# Fitting a nanobody to the helix and strand of a YlxP-like protein

A tryptophan sits at one end of this site on a YlxP-like protein from Atopostipes. It belongs to a strand that runs beside a helix, and together they offer a binder hydrophobic side chains, acidic groups and backbone atoms for hydrogen bonding.

The target: MELIGIEVYIRFHYIESLKDKRRIVKSILDKTRHKYQISTAEVDYQDSLKEASLGFGMVTNNRQHAETILQKVINFIDTQSEVEIFKIEWVEA

The starting nanobody: QVQLVESGGGLVRPGGSLRLSCAASGSIGSDYITGWYRQAPGKQRELVARIIGDGSLKYADSVKGRFTISRDNAKNAVYLQMNSLKPEDTAVYYCNALRITPGSRSYWGQGTQVTVSS

This is the structural model for those sequences.
């Protein structure tokens, strides 16, 4: 059994309220959790208009397959017009 | 390690065109999100254009229709074609590459100056 995840650091563009930021974050977390059947959470910067840190993780018996899924998550996040990924940390346990 | 070097900046009149090039010291293909940023005096660095992980393109609203980003994987290069330039496009332009696979890291060039002035 392998545990693998990413922490994705994002910067927001064109938003003017924490309400709008939280809606975007919730949408990203909900859609990625449902589409990829992974664990998701907002990890840090909950009170910042400028940034968020989002966590994504999964159990696997095939590390390469899990890496492919998490890369699809990264691509999905960066397609959102309101956000920009500027840092990614890969974590394993 | 990847080193990025920008070129093609300069002085141009409003309405003119420039093409920026970013040469990478190694492969910057599908394992990277690549793009162009700019920083005007007294302002924060902002995203201008980006090639994202699925190959789709993203542009800042202020440059849509005027700027085109492209990538040549065989040459390890990223380009920014800048048409219909305005004085507000004056900035230092930076190339960026973010590796999205394990061992992820962000790489920045040193920048190239673009000045749009009469």
């Amino acid at each position: 059994m392998e545990l693998i995840g990413i922490e994705v650091y994002i910067r927001f563009h064109y938003i003017e309220s924490l309400k709008d930021k939280r809606r975007i974050v919730k949408s990203i977390l909900d859609k990625t959790r449902h589409k990829y059947q992974i664990s998701t959470a907002e990890v840090d910067y909950q009170d910042s208009l400028k940034e968020a840190s989002l966590g994504f993780g999964m159990v696997t018996n095939n590390r390469q397959h899990a890496e492919t899924i998490l890369q699809k998550v990264i691509n999905f996040i960066d397609t959102q017009s309101e956000v920009e990924i500027f840092k990614i940390e890969w974590v394993e346990a | 390690q990847v080193q990025l070097v920008e070129s093609g900046g300069g002085l141009v009149r409003p309405g003119g065109s420039l093409r920026l090039s970013c040469a990478a010291s190694g492969s910057i293909g599908s394992d990277y999100i690549t793009g162009w940023y700019r920083q005007a005096p007294g302002k924060q660095r902002e995203l201008v254009a980006r090639i994202i992980g699925d190959g789709s393109l993203k542009y800042a609203d202020s440059v849509k229709g005027r700027f085109t980003i492209s990538r040549d994987n065989a040459k390890n290069a990223v380009y920014l074609q800048m048409n219909s330039l305005k004085p507000e496009d004056t900035a230092v332009y930076y190339c960026n590459a973010l590796r999205i696979t394990p061992g992820s890291r962000s790489y920045w060039g040193q920048g190239t100056q673009v000045t749009v002035s009469s």

All structures and effects on binding described here were computed, not measured. Residues are numbered sequentially along each chain, without an antibody numbering scheme.

In the starting model, the nanobody's CDR3 lay along the target strand up to that tryptophan, W90. CDR1 and CDR2 met the target helix around D78, while framework residues Y37 and L47 met the target's E84. Each mutant was built on the running best, initially this starting design.

## The helix end and the strand

I52E+R99N scored far below the running best. In CDR2, I52 had rested against the target's D78 and T79, while R99 in CDR3 only grazed target I88. The mutant could not be placed reliably. A glutamate beside D78 may have been repelled, but the two mutations were not tested separately.

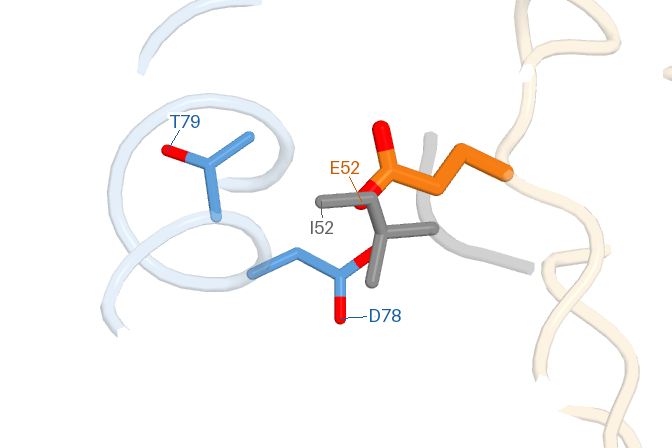
I52E near target D78 and T79, with the old side chain in gray, the new one in orange and target residues in blue. Throughout, dashed lines are the polar contacts of just the one model drawn; the discussion ignores those that don't recur across predictions.

S104L was predicted to be very damaging. This CDR3 serine had sat against I88 on the target strand, and with leucine the binding mode became uncertain. Although its neighbor was hydrophobic, the position may have needed a small, polar side chain.

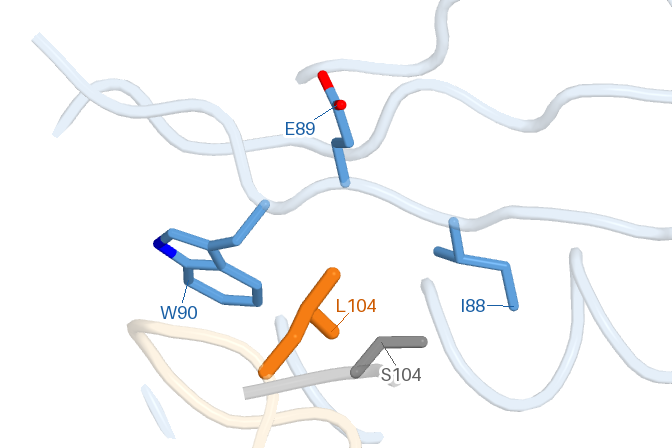
S104L beside target I88, E89 and W90.

With I33V+S104P, the modelled interface deteriorated sharply, and no dependable pose emerged. Valine shortened the CDR1 side chain that touched target D78, while proline removed a hydroxyl and a backbone NH beside target I88. Either could have been responsible.

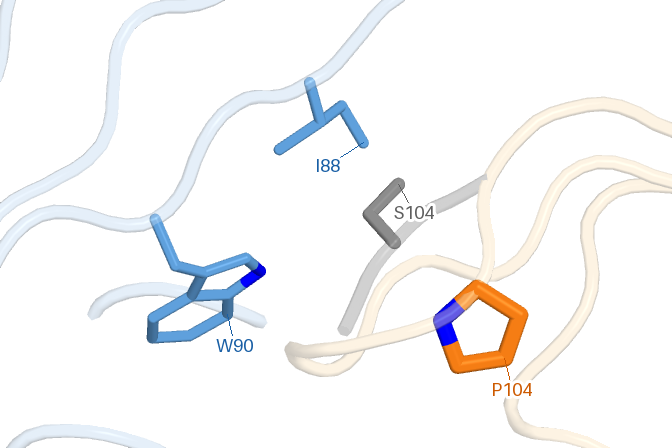
S104P near target I88 and W90, with the mutant laid onto the earlier design's pose.

R50M+S104M also scored far lower. R50 in CDR2 had formed a salt bridge with target D78 and a hydrogen bond to the backbone of target I85, and a methionine side chain could replace neither. Position 104 again lost its serine, however, so the uncertain pose could not be blamed on R50M alone.

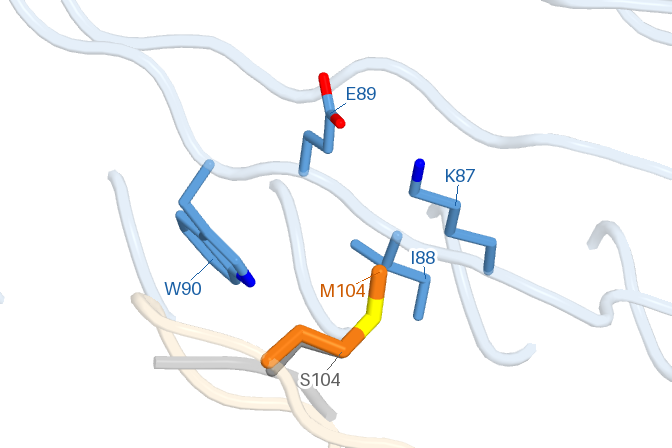
S104M near target K87, I88, E89 and W90, with the mutant laid onto the earlier design's pose.

T101I made the modelled interface much worse, leaving the nanobody's placement in doubt. T101 in CDR3 had hydrogen-bonded to target W90 through its backbone. Isoleucine has the same backbone atoms, so that contact did not readily explain the loss.

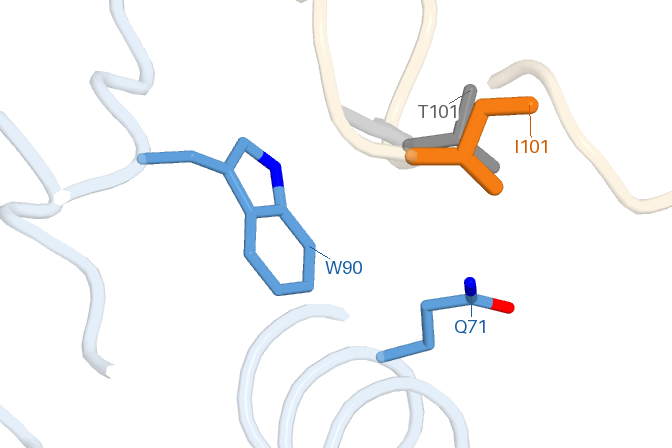
T101I beside target Q71 and W90.

K58R was predicted to be highly damaging. The CDR2 lysine had hydrogen-bonded to the backbone of target D78, Q80 and V83, where the helix gives way to a loop. Arginine kept D78 and V83 but traded Q80 for S81, and the binder's L98 lost contact with target I85. Lysine's compact charged tip probably suited this turn better than a broad guanidinium group.

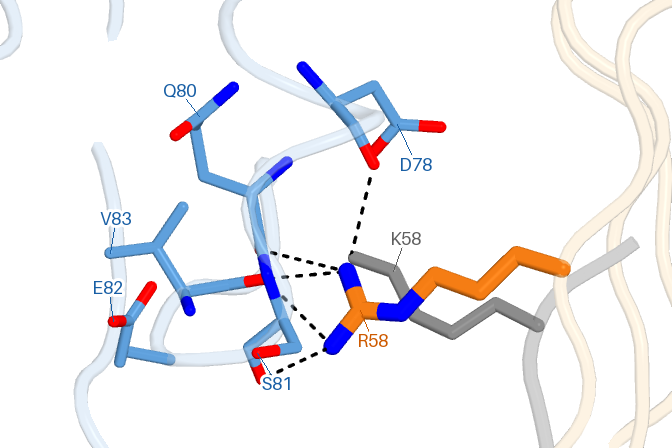
K58R among target D78, Q80, S81, E82 and V83.

## CDR3 and the surface around W90

I100R+P102V scored far below the running best and had no well-defined pose. The binder's I100 had spanned target I74 and I88, linking helix and strand, while P102 lay against target E67 and W90. Placing a charge between isoleucines and giving up the rigid proline were both plausible costs.

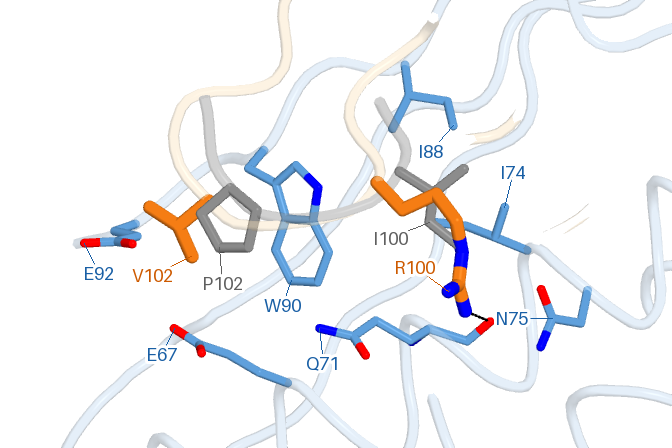
I100R+P102V near target E67, I74, I88 and W90.

For S56N+P102F, the modelled interface deteriorated severely. S56 in CDR2 had only brushed target T79, whereas phenylalanine brought a bulky ring to the proline's place beside target W90. The pose was too uncertain to show what either new residue did.

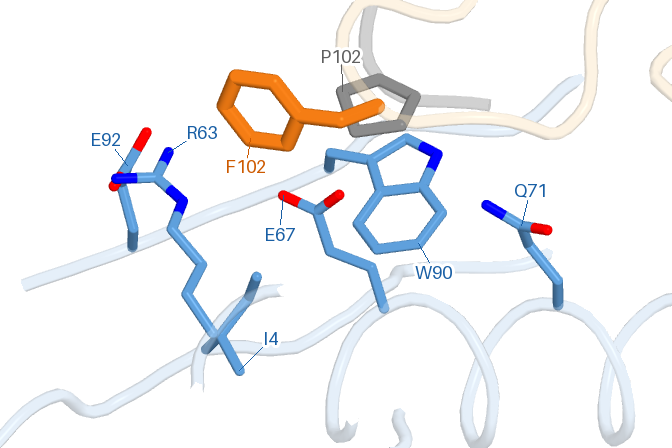
P102F, from the double mutant, near target E67, W90 and E92.

L98I+I100E scored below the running best, and the nanobody adopted a different pose. Its L98 had nestled against target I85, F86 and I88, but I98 met target Q71 instead. E100 lay against target K72, without the old contacts to I74, I88 and W90. The hydrophobic patch may have been a poor home for a carboxylate, though L98I could have contributed.

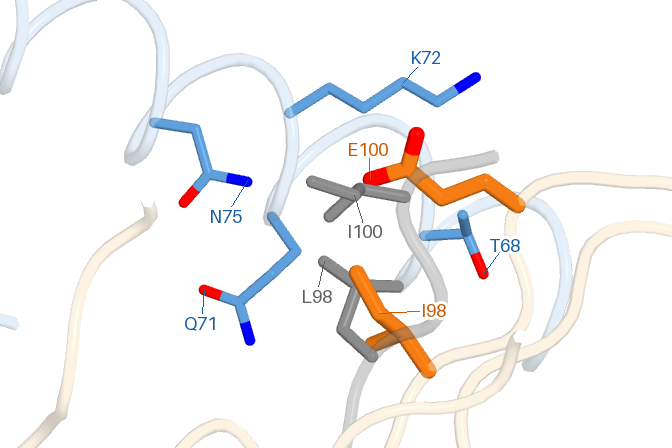
L98I+I100E near target T68, Q71, K72 and N75, with the old binder laid onto the new pose.

P102F alone was predicted to be very damaging. The ring still touched target W90 but met E92 in place of E67, and the binder's I52 lost contact with target T79. This suggested that proline's compact shape or stiffness mattered more than an aromatic partner for the tryptophan.

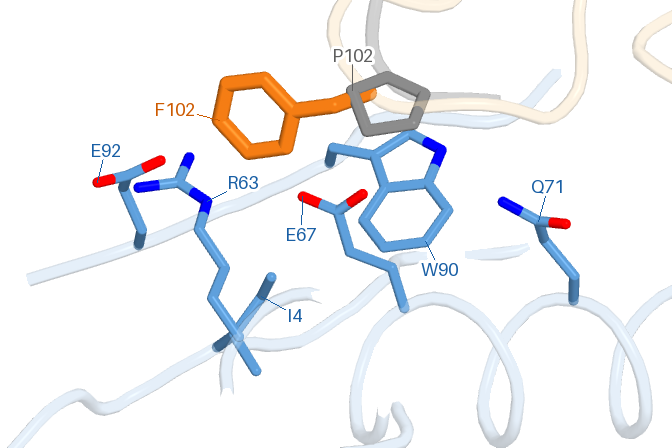
P102F among target R63, E67, W90 and E92.

L98I+T101S scored much lower than the running best. S101 retained the backbone bond to target W90 and added a hydrogen bond to target Q71. I98, however, touched F86 without leucine's contacts to I85 and I88. Branching nearer the backbone may have spoiled the fit against the target strand, but neither mutation was isolated.

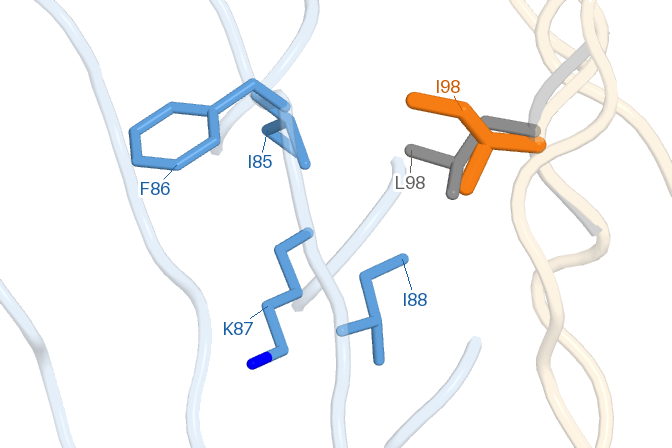
L98I against target I85, F86, K87 and I88.

## Along the target helix

G53D caused a steep deterioration in the modelled interface. The CDR2 glycine had made only faint contact with target N75, and the mutant could not be positioned with confidence. Aspartate may have crowded the helix, added unwelcome charge or disfavored a turn that glycine allowed.

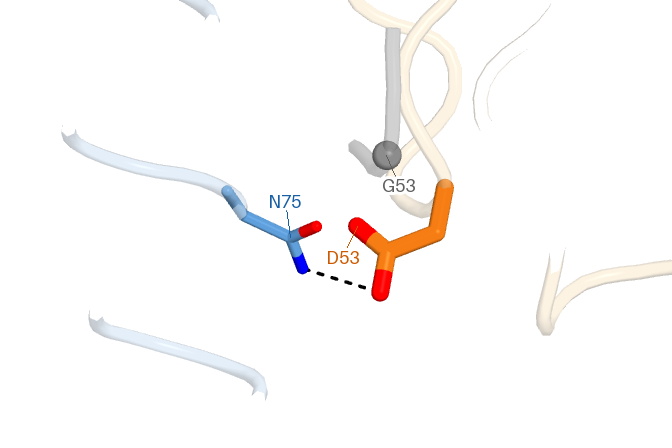
G53D next to target N75.

T101R scored far below the running best. Arginine kept the backbone bond to target W90, gained a salt bridge with target E67 and leaned on target Q71, while the binder's R50 lost its close fit against target D78. These contacts did not explain so large a drop. Every mutant that replaced T101 fared badly, so threonine may have helped shape the loop.

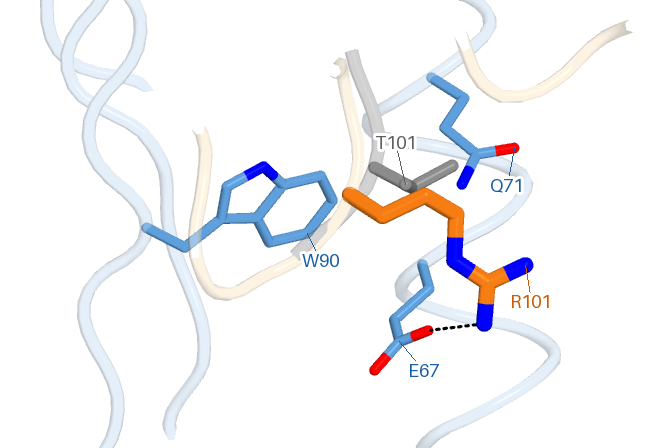
T101R beside target E67, Q71 and W90.

S56R+I100V was predicted to be strongly damaging, with no trustworthy pose. Arginine added bulk and charge at the edge of the site near target T79. Valine may have been too short to span target I74 and I88, although the pairing left the cause open.

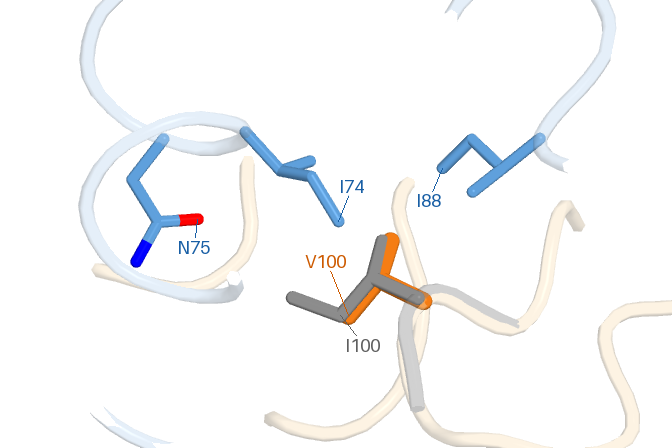
I100V near target I74, N75 and I88.

I52G+D54N scored above the running best and replaced it. Glycine gave up isoleucine's contact surface on target D78 and T79, only skimming N75 and D78. Nearby in CDR2, D54 had scarcely reached target N75 and T79, but N54 settled against N75. The binder's R50 also sat less snugly against D78. Less bulk and less negative charge may have let the loop fit this acidic stretch of helix, but the credit belonged to the pair.

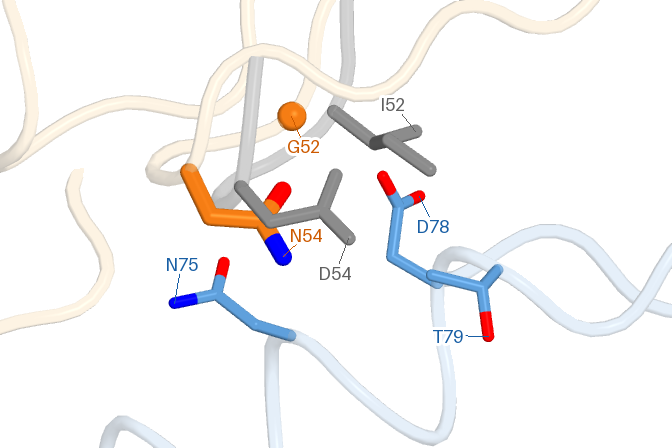
I52G+D54N beside target N75, D78 and T79.

I33F, added to that design, improved the modelled interface and became the running best. The CDR1 isoleucine had touched only target D78, whereas phenylalanine reached I74, N75 and D78 on the helix and I85 on the strand. The binder's N54 gained a backbone hydrogen bond to N75, while its L98 lost contact with target I88. The larger ring probably filled space between helix and strand.

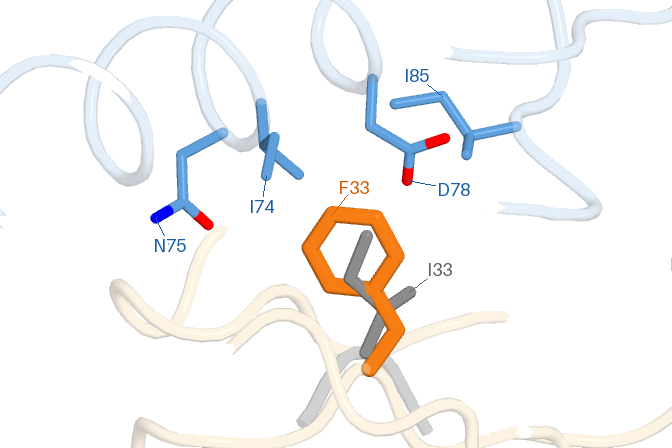
I33F against target I74, N75, D78 and I85.

## The whole interface

The best design overall carried I33F+I52G+D54N. It scored above the start, and its interface was predicted with confidence.

Its sequence: QVQLVESGGGLVRPGGSLRLSCAASGSIGSDYFTGWYRQAPGKQRELVARIGGNGSLKYADSVKGRFTISRDNAKNAVYLQMNSLKPEDTAVYYCNALRITPGSRSYWGQGTQVTVSS

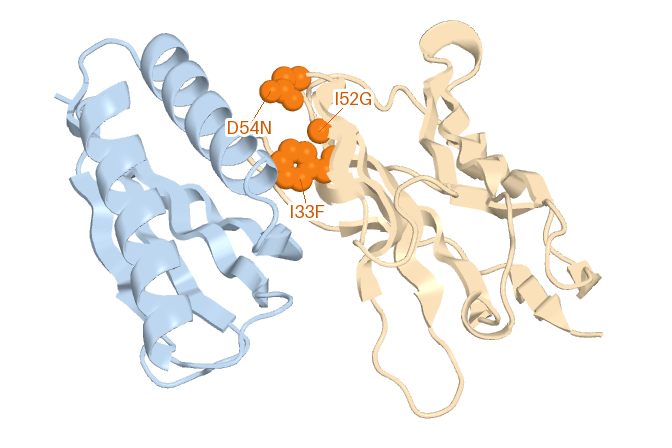
The final complex, with the target in pale blue, the binder in pale orange and side chains that differ from the start as orange spheres.

Along the target helix, the predictions favored an aromatic side chain at binder position 33, reaching I74 and I85, and a compact, neutral CDR2 turn of G52, G53 and N54 beside N75. They favored keeping lysine at 58 for the backbone at the helix end. R50 supplied the positive partner for target D78, although it was never changed alone.

Along the target strand, the preferred CDR3 kept hydrophobic L98 and I100 against the target's isoleucines, T101 and P102 at W90, and a small, polar S104, which hydrogen-bonded to the backbone of I88 in the final model. Framework Y37 and L47 against target E84, and D61 against target Y14, completed the interface but went untested.

The predictions argued against bulkier residues at binder positions 101, 102 and 104, arginine at 58 and aspartate at 53. Less directly, they disfavored glutamate at 52 and any charge at 100. They favored filling the space between helix and strand from CDR1 while leaving CDR3's fit intact.